# Designing a minibinder for a DUF3846 protein

The target is a DUF3846 domain-containing protein from Lentisphaerota, and the sequence may cover just one domain.

Target sequence: MRGIKINPADRTITEVDVPNPNKSLQGLYDLIGCDLVQLVELDRGIILCCDEEGKLKPVTGAFTFFGNEELVIAGNAVILGGDASRFGKLHENIASFDMIVQWVAPEDVPEPKITLIPLAEERI

Starting binder, 85 residues: GLLFLVRVNLGSGDGGTLEFLLRAPPPEPPPEARERARRAYEDELKPIAYIVHREARKLQQDRGMRPPTSEEIAEIVERVMEELR

Folding the sequences together gives this model.
């Protein structure tokens, strides 16, 4: 299945073949270098696949889209078509992503967040 | 006892936040110490929240990205808390 790989450590954007991603996530695990994938819908019919735990690991590179500081991806990513229920062939050219990807230095990557919000106690 | 809403984002800032409830384990502090204990529980519960989050995401990915139900998350929480005793 045609996709696009973003490698921020090398600052490259390349076309890739993703082996049967609707049957197994292993191809995505291998291309990204993770064992747990996060899916982000960039636009209708465009899915970003990235490391669910990318900010917990040593960051060798990162990137964002349109300078969106609220969507910073640490590590490699793969873009596919379709949606979270069913991946599809990506039709967009590499040039479309070259225009919108911005590289982020590892030291500028936001820290991972686990937030605990205390709730009102039950009266017993 | 003390109940927390947990929000976890370890990847992107936008596309993968998981939310769930986590109750501080017994024994409960006396009422006058609850605010101080609340901050200490927050620091102790973060590693537990991470484990619950990872188990919930593994479940989701093992079944075609279908989000876990509240009941399934509660079962994961129960199992993780039992294993850490």

The site has two parts. The target's strand from K113 to L119 pairs with the binder's first strand. A neighbouring surface, including target L25, Y29, D35–L39 and E52–L56, meets the binder's first helix and loops.

Every structure and every verdict on binding here comes from computation, with nothing measured in an experiment. Each trial changes the running best and is compared with it.

## Trial 1

What does R7M/L10Q do to the binder's first strand and the loop after it?

The design ranks far lower. Binder R7 pairs with target T115 and rests on I117, while binder L10 packs against target L56 and I114. The variant has no reliable binding pose. Polar glutamine may suit that greasy spot poorly, but the changes cannot be separated.

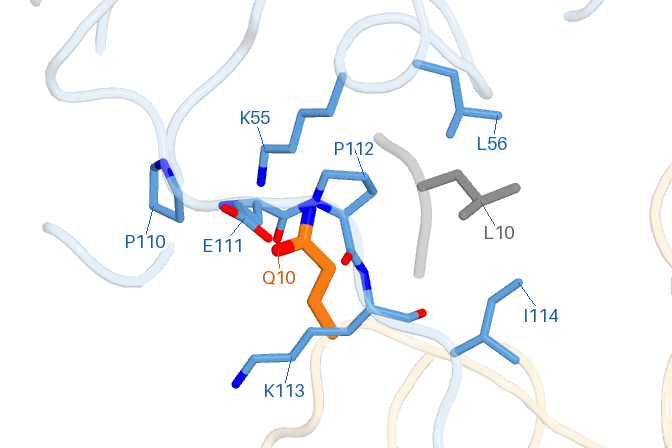
L10Q near target K55, L56 and I114, laid onto the earlier pose, with the old side chain gray, the new one orange and target residues blue. Only one of the repeated predictions is pictured each time, with dashes for its possible hydrogen bonds; a bond that most other predictions lack is treated as absent in the text.

## Trial 2

How does G15P, further along that loop, fare?

Predicted affinity holds steady. Glycine only grazes target L39, whereas proline packs against V40. The loop appears to tolerate a rigid residue without profiting from it, and the change is dropped.

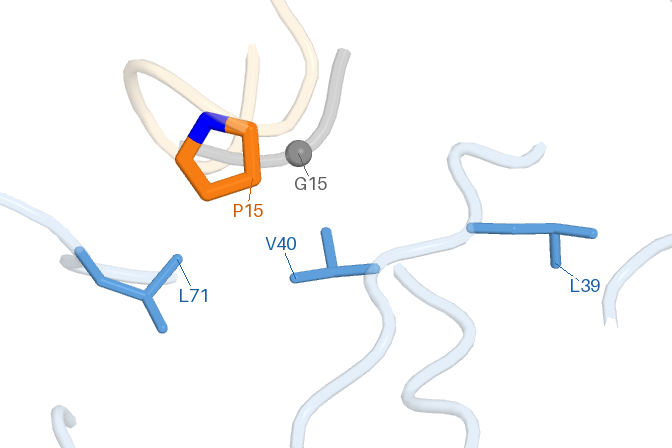
G15P with target L39, V40 and L71.

## Trial 3

What follows from L3F in the first strand with A49L/Q61G in the helix?

Predicted affinity falls steeply. Binder L3 pairs with target L119, A49 brushes I114, and Q61 hydrogen-bonds to Y29 and the V37 backbone. No trustworthy pose remains. Glycine removes the amide and tends to weaken helices, though either bulkier substitution could also contribute.

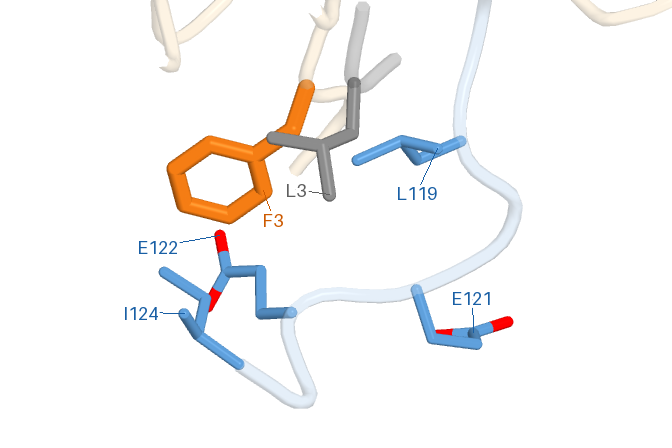
L3F with target L119, E121, E122 and I124.

## Trial 4

Does L5Y, in the first strand, alter the ranking?

The variant ranks about level and is not kept. Like leucine, tyrosine pairs with target I117 and packs against I117 and L119. Small gains and losses elsewhere seem to cancel, and the position evidently has room for a ring.

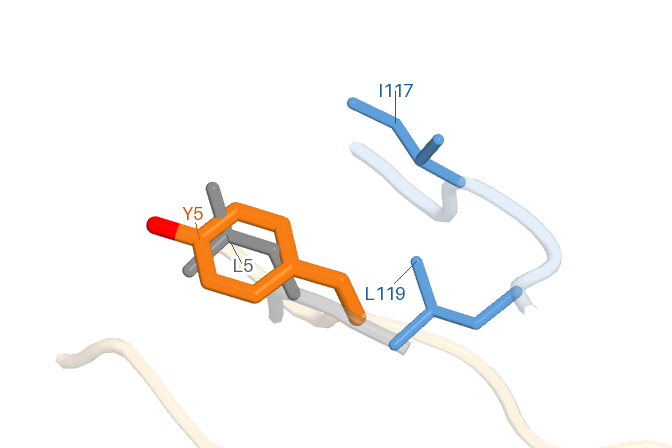
L5Y with target I117 and L119.

## Trial 5

Where does R7L/K46F/R54F, spanning strand and helix, place the design?

It ranks far lower. Binder R7 lies on target I117, K46 lies on I114 and L116, and R54 forms salt bridges with D35 and E53. The variant cannot be placed with confidence. Phenylalanine cannot pair with those acids, a plausible cost, although all three changes remove positive charge.

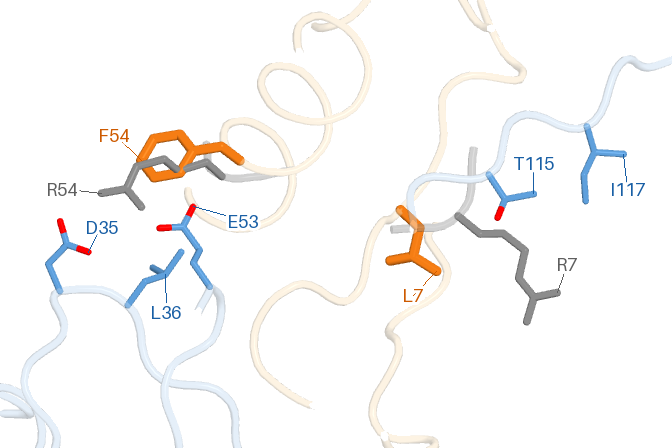
R7L and R54F laid onto the earlier pose, with target D35, L36, E53, T115 and I117.

## Trial 6

What happens when Q61N shortens a helix side chain by one carbon?

Predicted affinity rises, making this the running best. Asparagine keeps glutamine's hydrogen bonds to target Y29 and the V37 backbone, and still packs against L25 and V37. It gives up target L36, which binder R54 and K58 now touch. The shorter amide may let the helix settle more comfortably.

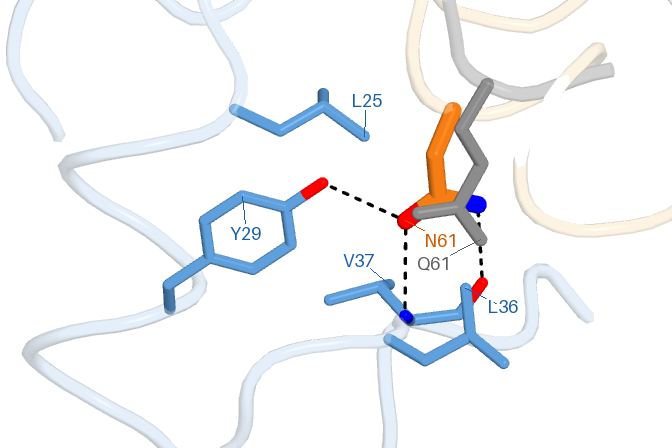
Q61N with target L25, Y29, L36 and V37.

## Trial 7

How does N9G/D14R/R23L, across two strands and their connecting loop, compare?

It ranks far below the running best. G9 keeps the backbone pairing with target K113 but loses asparagine's hydrogen bond to K55. R14 removes a like-charge encounter with target E70, yet also loses the backbone bond to it. Position 23 makes no lasting contact either way. Binder L10 leaves target L56, suggesting a disturbed loop, perhaps from glycine's flexibility.

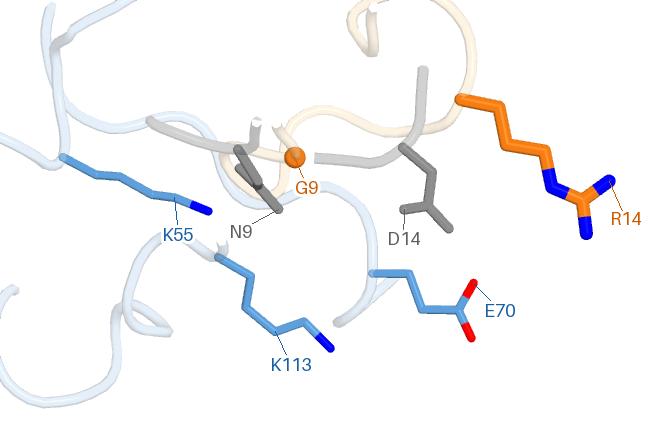
N9G and D14R with target K55, E70 and K113.

## Trial 8

What is the effect of L5F/L10E/R54Y, in strand, loop and helix?

Predicted affinity drops sharply. Binder L5 packs against target L119, L10 against L56, and R54 bridges D35 and E53; the variant yields no dependable pose. Since tyrosine is tolerated at 5, the likelier culprits are an acid placed near target E52 and E53, and the missing arginine.

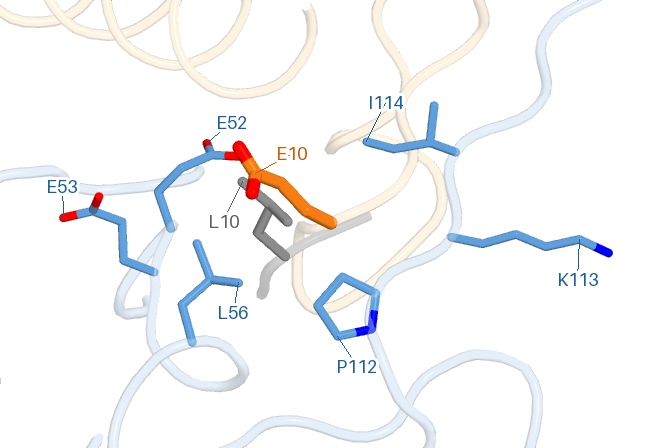
L10E with target E52, E53, L56 and P112–I114.

## Trial 9

How does N9E/L10I/S12A, where the first strand enters the loop, fare?

It ranks higher and is carried forward. E9 loses the hydrogen bond to target K55 but packs against K113, an opposite charge. I10 keeps target L56 and adds E53 and P112. A12 gives up serine's side-chain bond to target Q38 while retaining backbone bonds to Q38 and V72. Closer packing may outweigh the lost bonds, though no single change can be credited.

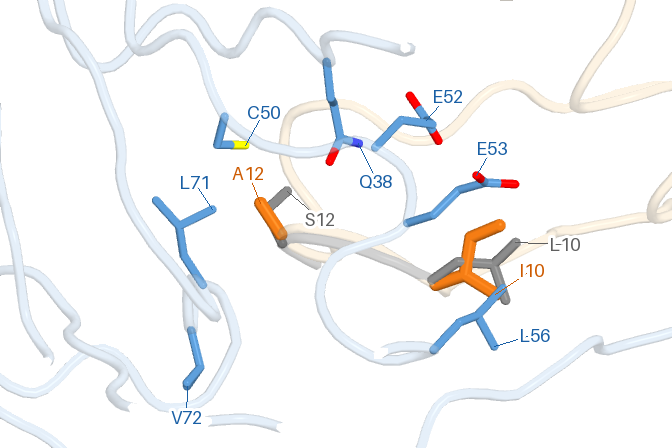
L10I and S12A with target Q38, E52, E53, L56 and V72.

## Trial 10

What does L3F/L5D in the strand do alongside A12M in the loop?

The design ranks far lower. The pose shifts and the strand slips by two residues: D5 pairs with target L119, binder R7 pairs with I117, and F3 loses steady contact. M12 leaves target Q38 and V72 for E52, L56 and P112. Aspartate's poor fit in strands or methionine's bulk could drive the slip.

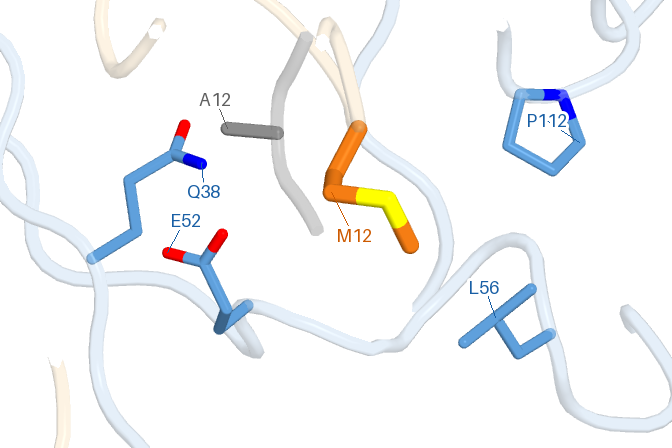
A12M with target Q38, E52, L56 and P112, the old binder laid onto the new pose.

## Trial 11

What comes of G1S/L2I at the binder's N-terminus plus K58R in the helix?

Predicted affinity falls. Positions 1 and 2 start without steady contacts; S1 now pairs with target E122, and I2 packs against E121. Where lysine merely brushes target L36, R58 packs against it and hydrogen-bonds to Y29 and the D35 backbone. These added contacts do not explain the decline.

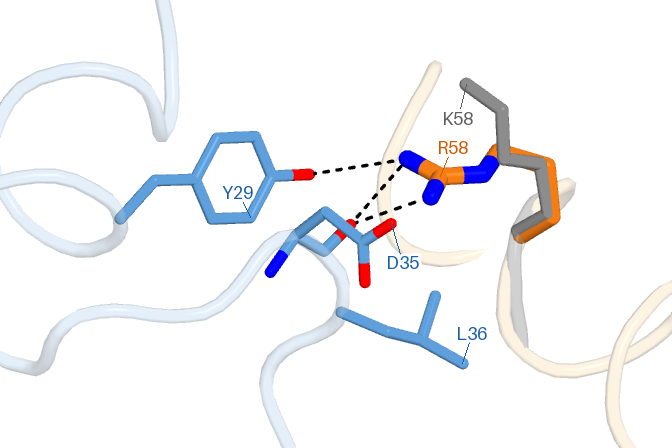
K58R with target Y29, D35 and L36.

## Trial 12

What does K58R do alone?

The ranking is essentially unchanged, so K58 stays. Arginine again reaches target L36 and the D35 backbone, though not Y29. The previous decline therefore seems to involve G1S/L2I, alone or combined with R58.

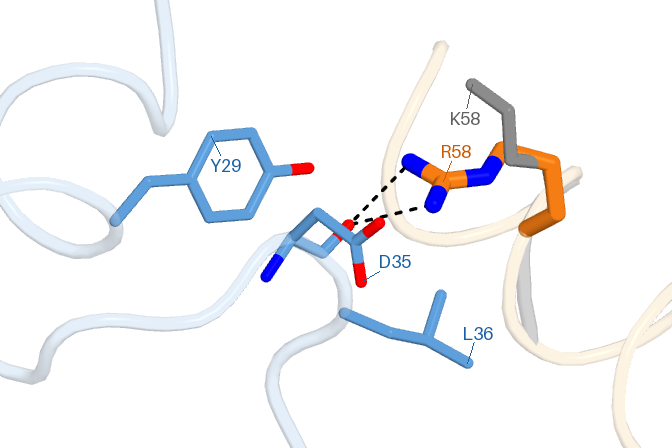
K58R on its own, with target Y29, D35 and L36.

## Trial 13

How does the helix pair R34E/P47V compare?

Predicted affinity rises, and both changes are kept. Binder R34 sits near the like-charged target R123, whereas E34 and both residues at 47 make no persistent contact. Binder F4 gains packing against target I117. Relieving repulsion or removing a mid-helix proline could each help indirectly.

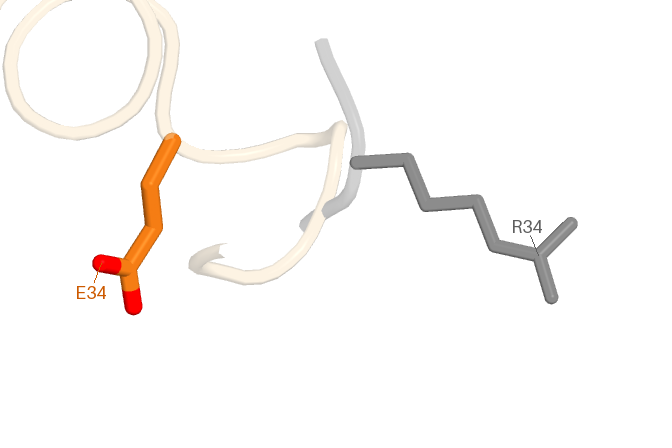
R34E, with the old binder laid onto the new pose and no target residue close enough to draw.

## Trial 14

What happens with E42L, in the same helix?

The variant ranks lower. Glutamate and leucine both only skim target L116, so the contacts offer no explanation. Leucine may simply leave a hydrophobic group exposed.

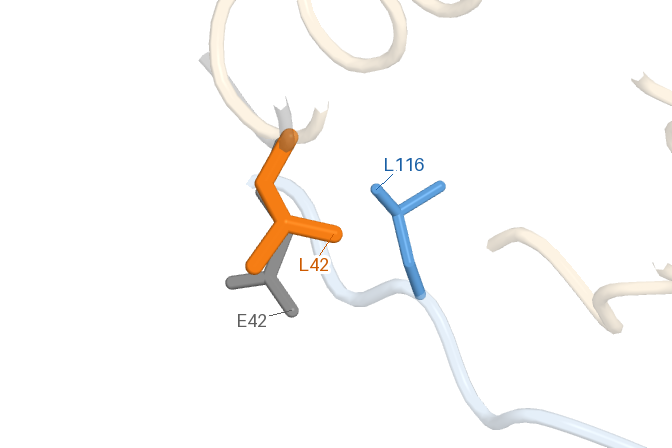
E42L with target L116.

## Trial 15

Where does A12I/R57H/N61I, in loop and helix, land?

It ranks below the running best. I12 packs against target V40, L71 and I73 but loses the backbone bond to V72. H57 replaces a salt bridge to target E52 with a hydrogen bond. I61 packs against target V37 and L39 but forfeits the bonds to Y29 and V37. The extra packing apparently cannot repay these polar losses.

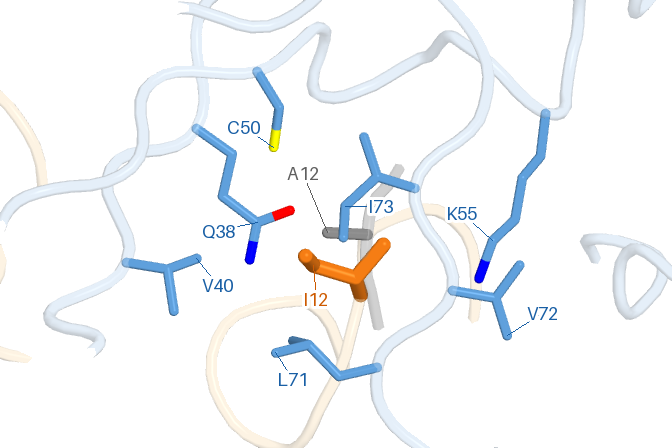
A12I with target Q38, V40 and L71–I73.

## Trial 16

What does G1S/L2I/V8T do along the first strand?

Predicted affinity rises, and the changes are kept. S1 pairs with target E122 and binder L3 with A120, lengthening the sheet, while I2 touches only lightly. T8, branched like valine, still packs against target I114. Binder I10 gains I114 but loses its backbone bonds to G54 and K55. G1S/L2I also appears in a lower-ranked design, so V8T or the intervening R34E/P47V may make the difference.

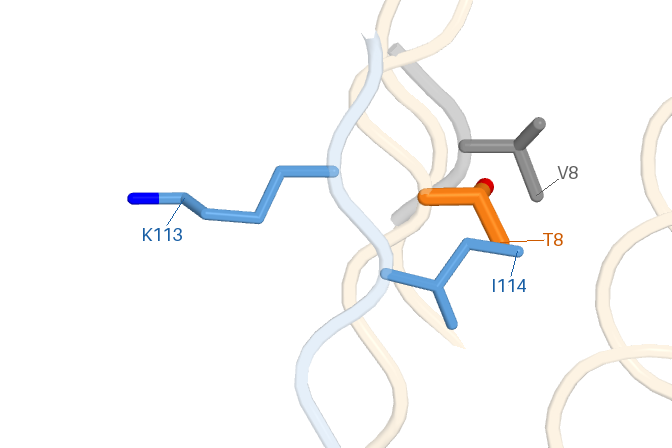
V8T with target K113 and I114.

## What this target wants

The best design overall comes from trial 16 and carries G1S/L2I/V8T/N9E/L10I/S12A/R34E/P47V/Q61N. It ranks far above the start, with a confidently predicted interface.

Final binder: SILFLVRTEIGAGDGGTLEFLLRAPPPEPPPEAEERARRAYEDELKVIAYIVHREARKLQNDRGMRPPTSEEIAEIVERVMEELR

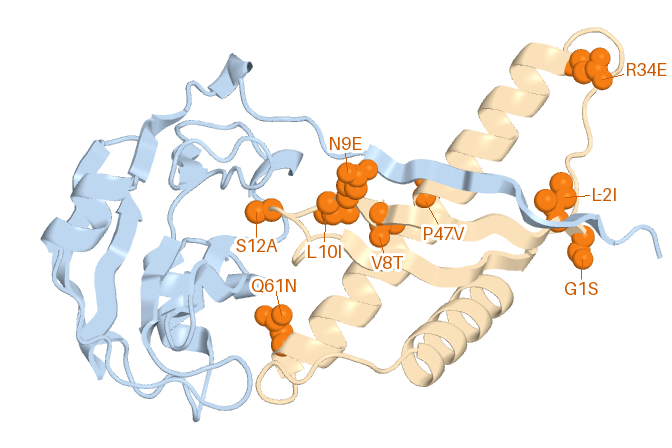
The final complex, with the target pale blue, the binder pale orange and side chains that differ from the start as orange spheres.

The predictions favor a binder strand paired in register along target K113–E122. Hydrophobic binder residues at 4, 5 and 6 cover target L116–L119, with leucine or tyrosine acceptable at 5. Binder T8 lies on target I114, and E9 forms a salt bridge with K113. The loop seems to prefer an aliphatic side chain at 10 and a small one at 12.

On the helix, binder L45, K46 and A49 cover target I114 and L116. The favored designs keep arginines at 54 and 57 against the acidic D35, E52 and E53, and a short amide at 61 bonding to target Y29 and V37. Q61N is the only gain traced to a single change.

The predictions disfavor leucine at 42. Less certainly, because they appear only in combinations, they disfavor phenylalanine at 3, aspartate at 5, glycine at 9, polar residues at 10, bulk at 12, and losing R7, R54, R57 or the amide at 61. Extra contacts alone do not reliably raise predicted affinity.